Designing a minibinder against a Sutterella DUF1840 protein

The site on this DUF1840 domain-containing protein from Sutterella poses a mixed chemical problem. An exposed strand edge offers backbone hydrogen bonds, the side chains around it are largely hydrophobic, and the neighboring helices carry charges. An 86-residue minibinder has to satisfy all three together. Every structure here is computed, and every change in binding is a prediction rather than a measurement.

Target sequence: MALVQFSCVATGPFIAFKETVERIFKAINEPFHDKGGFMAEDLPDVLRRLDEAAAADKAKAAKLEEEREKRLREGSYENEIRMLEAEREDEEKKKNREDSIRLYQRMVPLQDMIRRAIKHKKPIMWTTLGR

Starting binder: MEEEEEEELDENFVRLPDPEYGTPLSLELDPDAPIEDVIEAFREAGKAIVEWYRERGSDGPKYYSRRLKRLAEEYIKLKKEREKKQ

In the starting model, the binder's second strand pairs with target Pro13 and Ile15, and its first helix lies across target Leu3 and Pro13. Each step is compared with the parent, the best design so far. Below, residues spelled out in full belong to the binder, and those in three-letter form belong to the target.

1. The substitutions are serine 26 to lysine and alanine 45 to isoleucine. The serine, on the second strand, pairs with the backbone of Pro13 and Ile15 and rests against Phe14 and Pro109; the alanine, on the first helix, grazes Ile15. Predicted affinity is far lower, and no reliable complex emerges. A long, charged lysine may suit this hydrophobic spot poorly, though the bulkier isoleucine could also be responsible.

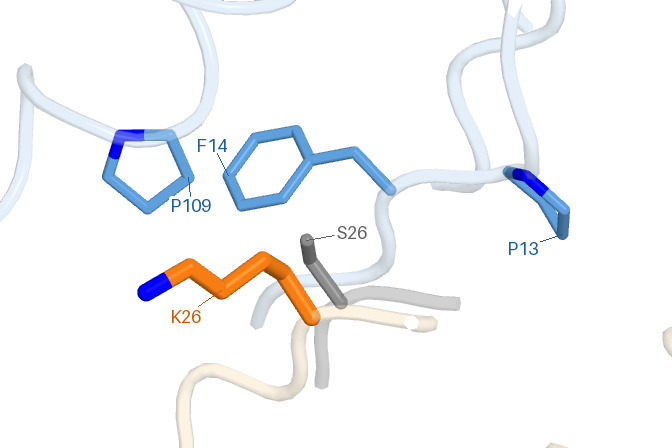
Serine 26 to lysine beside target Pro13, Phe14 and Pro109, with the old side chain gray, the new one orange and the target's residues blue. In every panel, a dashed line is a polar contact in that particular model; a bond that most other predictions lack is treated as absent in the text.

2. Leucine 27 to isoleucine is combined with alanine 45 to isoleucine. The strand leucine packs against Ile15, which the alanine only brushes. Predicted affinity is again much lower, with no dependable binding mode. Isoleucine 45 is common to both steps, suggesting little room between the helix and Ile15, but it is never tested alone.

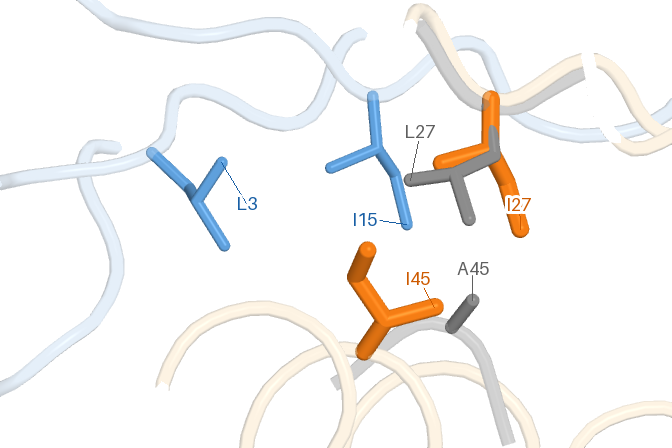
Alanine 45 to isoleucine and leucine 27 to isoleucine, with target Leu3 and Ile15.

3. This step changes serine 26 to glycine, in the paired strand, and tryptophan 52 to phenylalanine, in the first helix. The tryptophan covers Thr11, Gly12 and Pro13 and hydrogen-bonds to the Thr11 backbone. The pair gives far lower predicted affinity and an uncertain placement. Phenylalanine lacks the indole NH needed for that bond, and glycine tends to loosen strands, so either could contribute.

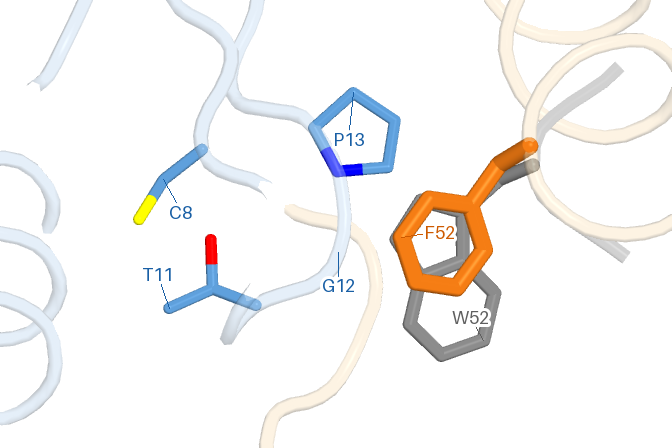
Tryptophan 52 to phenylalanine near target Cys8, Thr11, Gly12 and Pro13.

4. Next come aspartate 30 to glutamate and glutamate 44 to alanine. The loop aspartate rests on Phe17, and the helix glutamate lies against Leu3 and Leu129. Predicted affinity is higher, and this design becomes the parent. Glutamate 30 keeps Phe17 while adding a hydrogen bond to Thr20 and salt bridges with Arg23 and Arg106. Alanine 44 barely reaches the leucines. Elsewhere, arginine 15 gains a hydrogen bond to the Gln105 backbone, and phenylalanine 13 trades Phe14, Gln105 and Arg106 for Ile101. The extra methylene plausibly brings the acid within reach of the arginines, while alanine removes a charge from a hydrophobic patch; their shares cannot be separated.

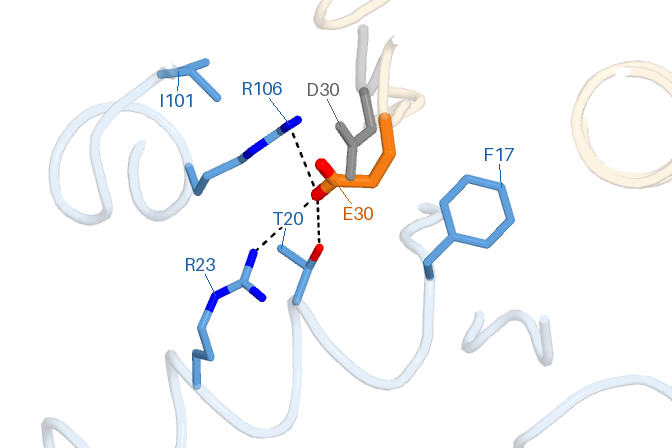
Aspartate 30 to glutamate among target Phe17, Thr20, Arg23, Ile101 and Arg106.

5. Phenylalanine 13 to methionine accompanies proline 24 to arginine. The phenylalanine, on the first strand, packs against Ile101, while the loop proline skims Gly12 and Pro13. The result is lower predicted affinity. Methionine finds no lasting partner, the new arginine makes only glancing contacts, including Asp112, and arginine 15 loses Gln105 and Pro109. Giving up both a flat ring and a rigid proline may leave this region less well positioned.

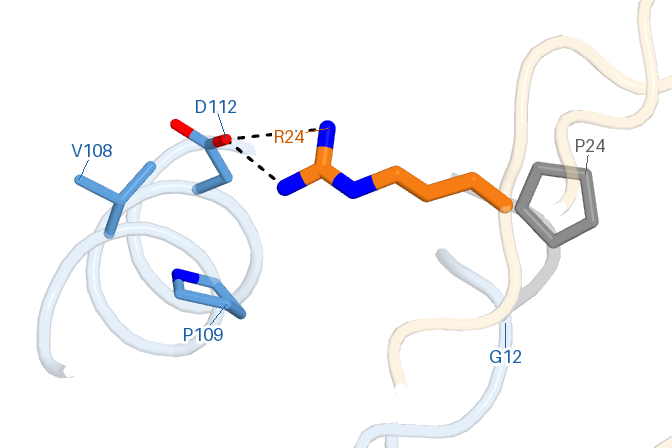
Proline 24 to arginine, with target Gly12, Val108, Pro109 and Asp112.

6. Two loop positions change: threonine 23 to phenylalanine and proline 61 to valine. The threonine's backbone hydrogen-bonds with Thr11 and Gly12, and the proline has no steady contact with the target. Predicted affinity is much lower, and the model cannot place the binder reliably. The ring might disturb the loop, or losing the proline might affect the binder's own fold.

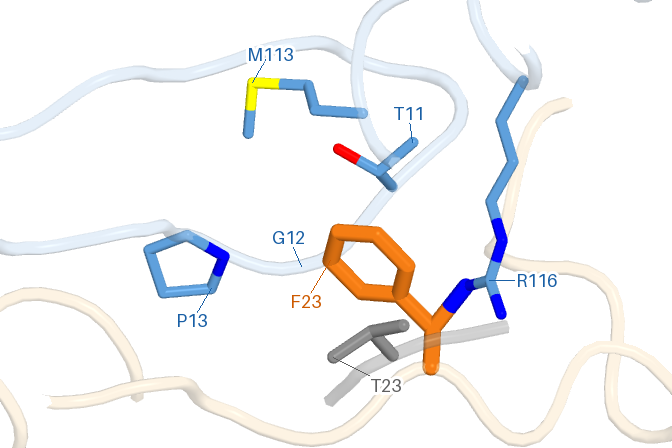
Threonine 23 to phenylalanine near target Thr11, Gly12, Pro13, Met113 and Arg116.

7. Here the substitutions are asparagine 12 to histidine and leucine 29 to isoleucine. Both loop residues hydrogen-bond to Arg106 through their backbones, and the asparagine also touches Ile101. Predicted affinity comes out far lower. Histidine keeps Ile101 and isoleucine grazes Phe17, but both bonds to Arg106 disappear, as do the glutamate 30 bridge to Arg23 and the arginine 15 bond to Gln105. The new side chains probably shift the backbone that surrounds Arg106.

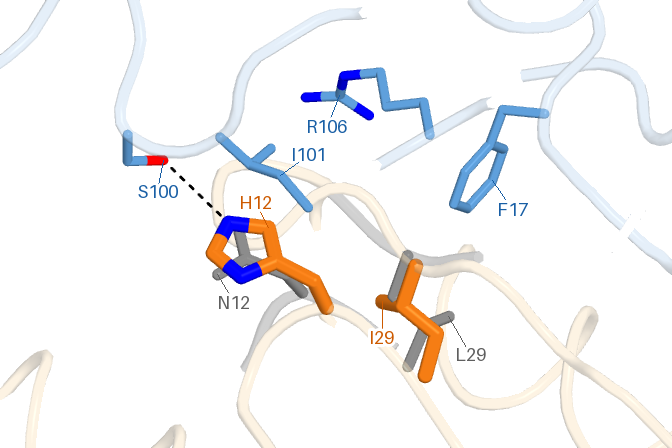
Asparagine 12 to histidine and leucine 29 to isoleucine, with target Phe17, Ser100, Ile101 and Arg106.

8. Threonine 23 to alanine is paired with isoleucine 49 to methionine. The threonine sits against the Thr11–Gly12 loop, and the helix isoleucine lightly touches Pro13. Predicted affinity is far lower, without a trustworthy pose. Alanine could in principle make the same backbone bonds, so threonine may help by shaping its loop, although methionine could instead upset the helix packing.

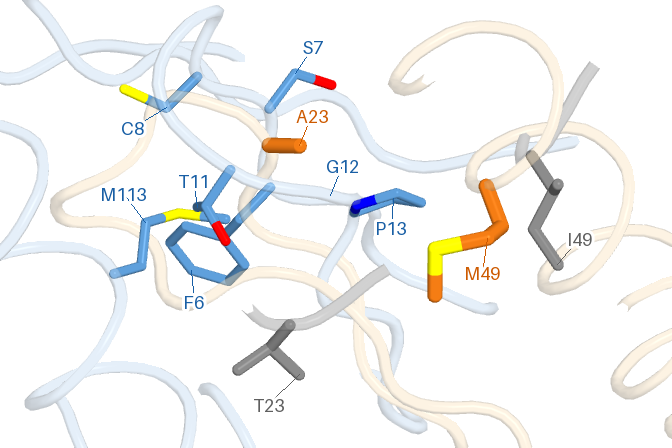
Threonine 23 to alanine and isoleucine 49 to methionine, overlaid on the parent's pose near target Thr11, Gly12 and Pro13.

9. The step makes leucine 29 to lysine and alanine 48 to tryptophan. The leucine's backbone binds Arg106, and the helix alanine sits directly on Pro13. No convincing complex forms, and predicted affinity is much lower. Tryptophan probably cannot fit where a methyl group meets the target, and lysine brings positive charge near an arginine.

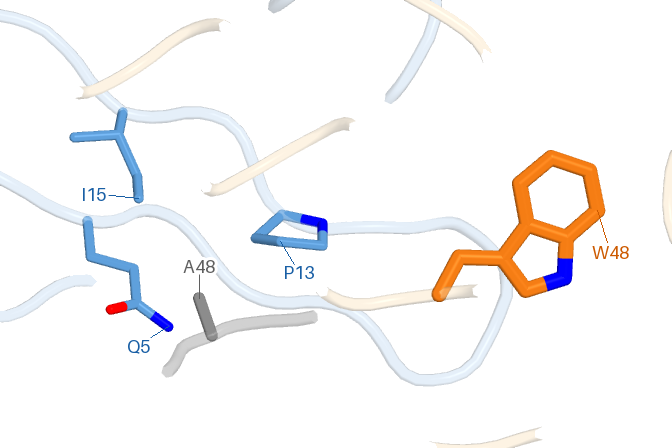
Alanine 48 to tryptophan, overlaid on the parent's pose beside target Gln5, Pro13 and Ile15.

10. Serine 26 to alanine comes with isoleucine 49 to leucine. The serine pairs with the target strand and contacts Phe14 and Pro109, while the isoleucine just reaches Pro13. This combination has higher predicted affinity and is carried forward as the parent. Both positions keep the same contacts, so these do not explain the gain. A methyl group may suit the hydrophobic surroundings better than a hydroxyl, and leucine generally favors a helix more than isoleucine does.

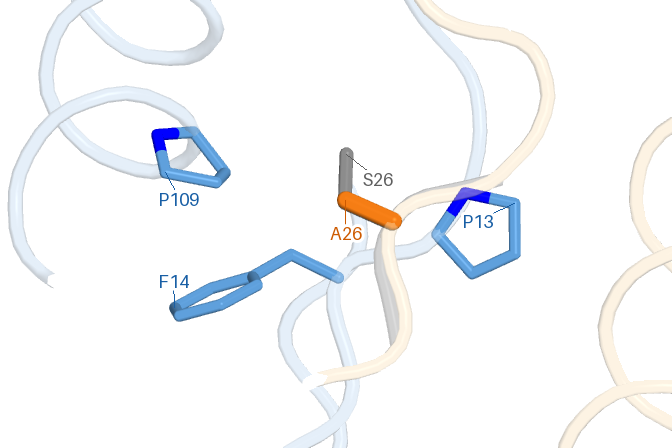
Serine 26 to alanine beside target Pro13, Phe14 and Pro109.

11. The changes are proline 24 to arginine and valine 38 to isoleucine. The proline lightly touches Gly12 and Pro13, and the helix valine has no lasting target contact. Predicted affinity is lower. Neither replacement gains a partner, and although phenylalanine 13 picks up Pro109, arginine 15 again loses Gln105 and Pro109. The resemblance to step 5 hints that proline helps organize this loop.

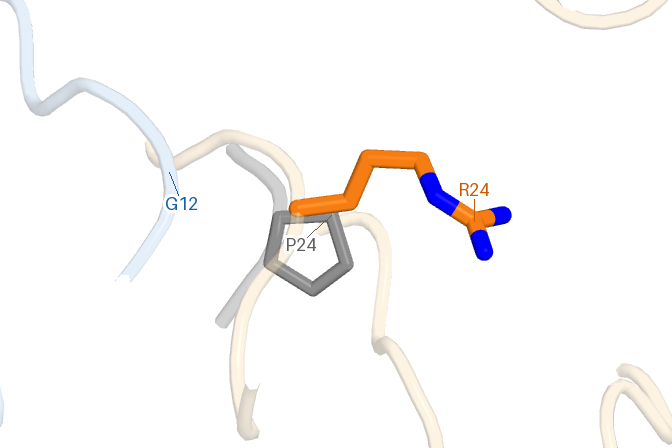
Proline 24 to arginine next to target Gly12.

12. Phenylalanine 13 to methionine is now joined by leucine 78 to lysine. The ring packs on Ile101, whereas the leucine, in the second helix, makes no steady target contact. Predicted affinity is far lower than the parent's. Methionine lies on Pro109 instead, arginine 15 loses its hold there and on Gln105, and the asparagine 12 backbone releases Arg106. A flexible chain may be a poor substitute for the ring; any effect of the lysine would be indirect.

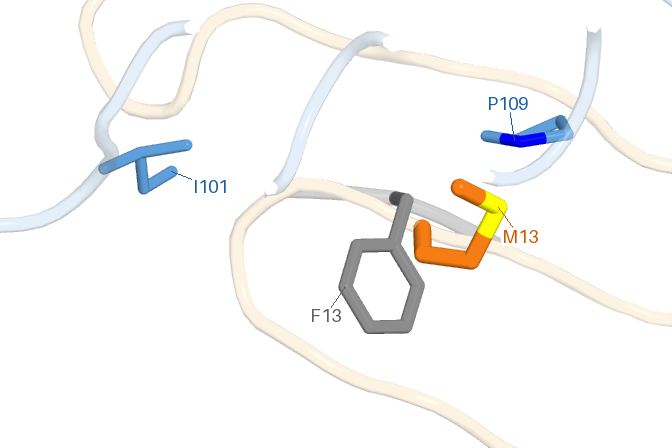
Phenylalanine 13 to methionine, with target Ile101 and Pro109.

13. This step combines phenylalanine 13 to methionine, at the Ile101 contact, with threonine 23 to phenylalanine, at the backbone bonds to Thr11 and Gly12. Once more, predicted affinity is much lower. The new ring touches Asp112 and its backbone bonds survive, so phenylalanine can be accommodated at position 23. Methionine again settles on Pro109, and arginine 15 exchanges Gln105 and Pro109 for a salt bridge with Asp112. The losses match step 12, pointing toward the shared methionine without isolating it.

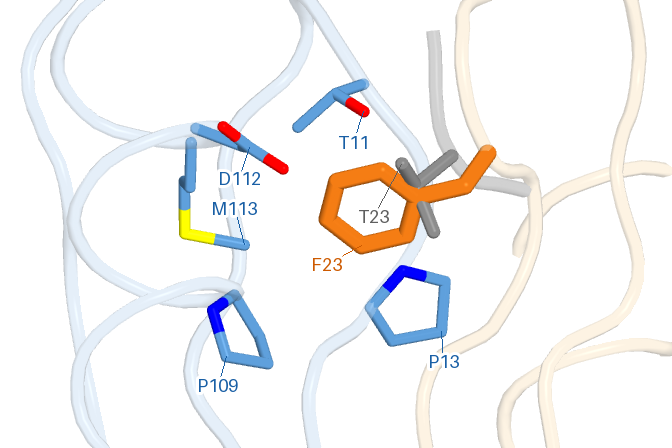
Threonine 23 to phenylalanine near target Thr11, Pro13, Pro109, Asp112 and Met113.

14. Asparagine 12 to threonine is tested with leucine 27 to tryptophan. The asparagine contacts Ile101 and Arg106, and the strand leucine packs on Ile15. Predicted affinity is far lower, and the binder's position is unresolved. A large indole could crowd the strand pairing, while branched threonine could alter the loop beside Arg106.

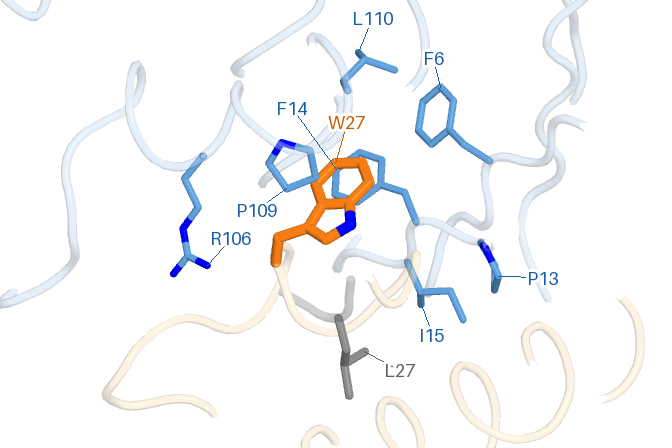
Leucine 27 to tryptophan, overlaid on the parent's pose near target Pro13, Phe14, Ile15 and Arg106.

15. Two aromatic residues enter through asparagine 12 to tryptophan and alanine 44 to tyrosine. The asparagine touches Ile101 and binds Arg106 by its backbone; the alanine grazes Leu3, Ile15 and Leu129. The variant has lower predicted affinity. Tryptophan spreads over Ile101, Gln105 and Arg106, and tyrosine packs on both leucines and hydrogen-bonds to the Gly130 backbone. However, the backbone bond from position 12 is gone, phenylalanine 13 leaves Ile101, and arginine 15 loses Gln105 and Pro109. The added surface apparently fails to repay those losses.

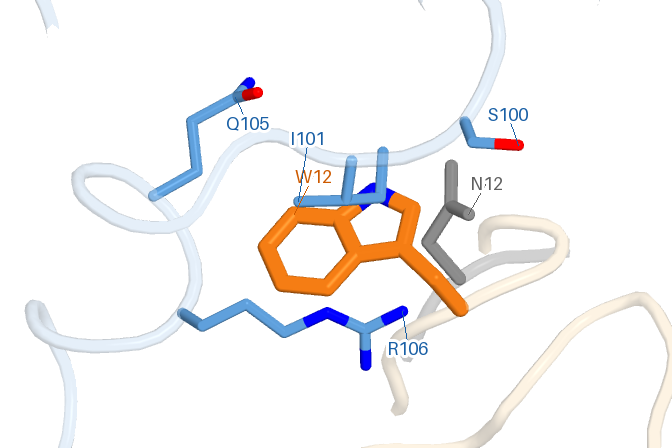
Asparagine 12 to tryptophan among target Ser100, Ile101, Gln105 and Arg106.

16. The substitutions are threonine 23 to tyrosine and alanine 48 to histidine. The threonine's backbone binds Thr11 and Gly12, and the alanine rests on Pro13. Predicted affinity is much lower, with no credible pose. As in step 9, a ring at position 48 probably lacks space, though tyrosine may contribute.

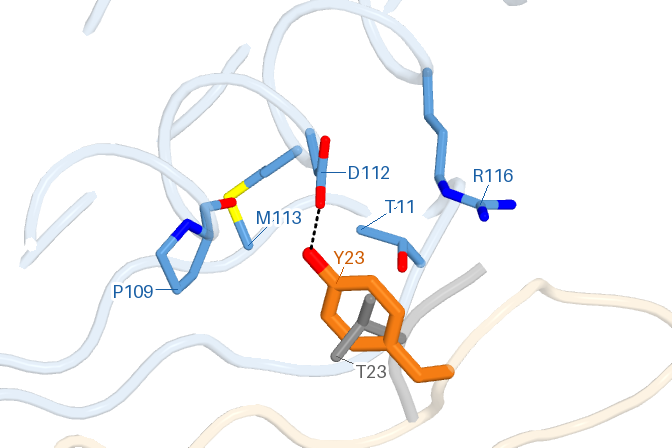
Threonine 23 to tyrosine near target Thr11, Pro109, Asp112, Met113 and Arg116.

17. Adjacent residues change, proline 24 to isoleucine and leucine 25 to glutamate. Both brush Pro13 where the loop enters the second strand, and the proline also skims Gly12. The model yields far lower predicted affinity and no settled arrangement. Likely costs are a less constrained loop and a charge in hydrophobic surroundings.

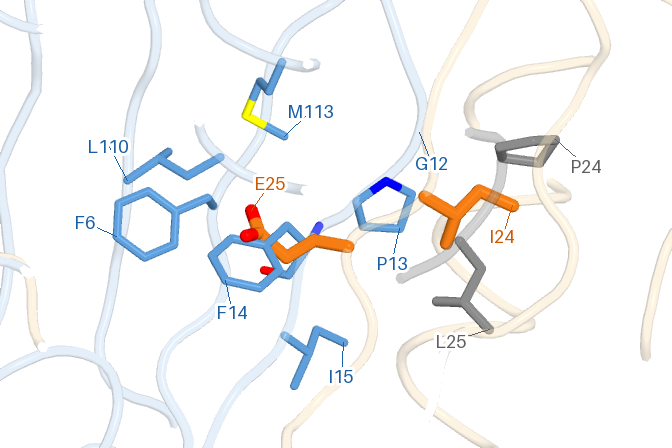
Proline 24 to isoleucine and leucine 25 to glutamate, overlaid on the parent's pose near target Gly12, Pro13, Phe14 and Ile15.

18. On the first helix, the step makes aspartate 37 to asparagine and glutamate 40 to arginine. The aspartate hydrogen-bonds to the Met1 backbone and packs against Met1 and Phe17, while the glutamate barely meets Leu3. Predicted affinity is far lower, and the docking is uncertain. Losing two acids and adding a base may be unfavorable near the target's amino terminus.

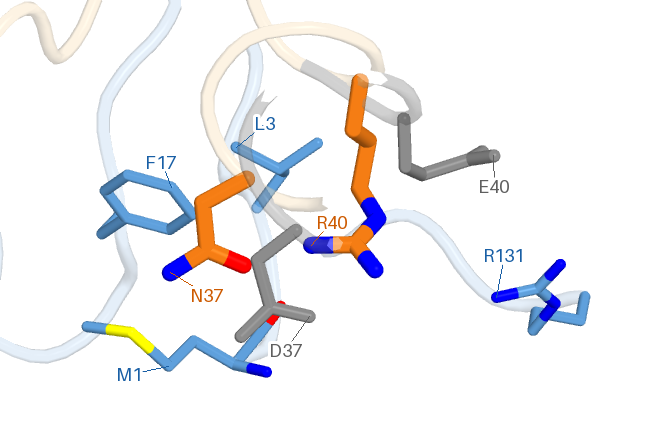
Aspartate 37 to asparagine and glutamate 40 to arginine, overlaid on the parent's pose with target Met1, Leu3, Phe17 and Arg131.

19. Alanine 26 to methionine is paired with glutamate 40 to aspartate. The alanine pairs with the target strand and touches Phe14 and Pro109; the glutamate grazes Leu3. Predicted affinity is lower. Both replacements keep those contacts, but asparagine 12 loses its backbone bond to Arg106, and arginine 15 loses Gln105 and Pro109. Methionine's bulk may nudge these neighbors away, or aspartate may weaken the helix.

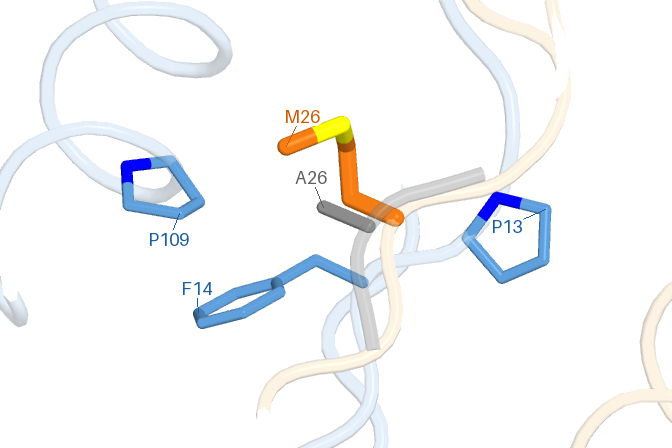
Alanine 26 to methionine beside target Pro13, Phe14 and Pro109.

The best design is that of step 10, carrying aspartate 30 to glutamate, glutamate 44 to alanine, serine 26 to alanine and isoleucine 49 to leucine. Its predicted affinity is far higher than the starting binder's, and its interface is modelled with confidence.

Final binder: MEEEEEEELDENFVRLPDPEYGTPLALELEPDAPIEDVIEAFRAAGKALVEWYRERGSDGPKYYSRRLKRLAEEYIKLKKEREKKQ

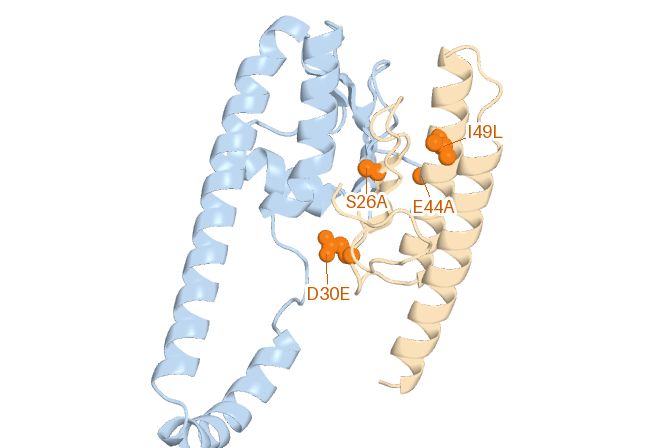
The whole final complex, with the target pale blue, the binder pale orange and the side chains that differ from the start as orange spheres.

The predictions favor a binder that pairs its backbone with Thr11, Gly12, Pro13 and Ile15, using threonine 23 and strand positions 26 to 28. Position 26 does best with a small nonpolar side chain against Phe14 and Pro109, and position 27 with leucine on Ile15. Along the helix, the favored design has alanines at 44, 45 and 48, aspartate 37 at Met1, and tryptophan 52 covering the Thr11–Pro13 loop. Arg106 is best met by glutamates 28 and 30 and the backbones of asparagine 12 and leucine 29. Phenylalanine 13 belongs on Ile101, with arginine 15 bonded to the Gln105 backbone, a bond lost in every variant after step 4 that keeps a pose but has lower predicted affinity.

The predictions discourage bulk at 26, 27, 45 and 48, methionine at 13, replacing threonine 23 or proline 24, and removing the acids at 37 and 40. Because every step changes two residues, these preferences remain inferences about individual positions.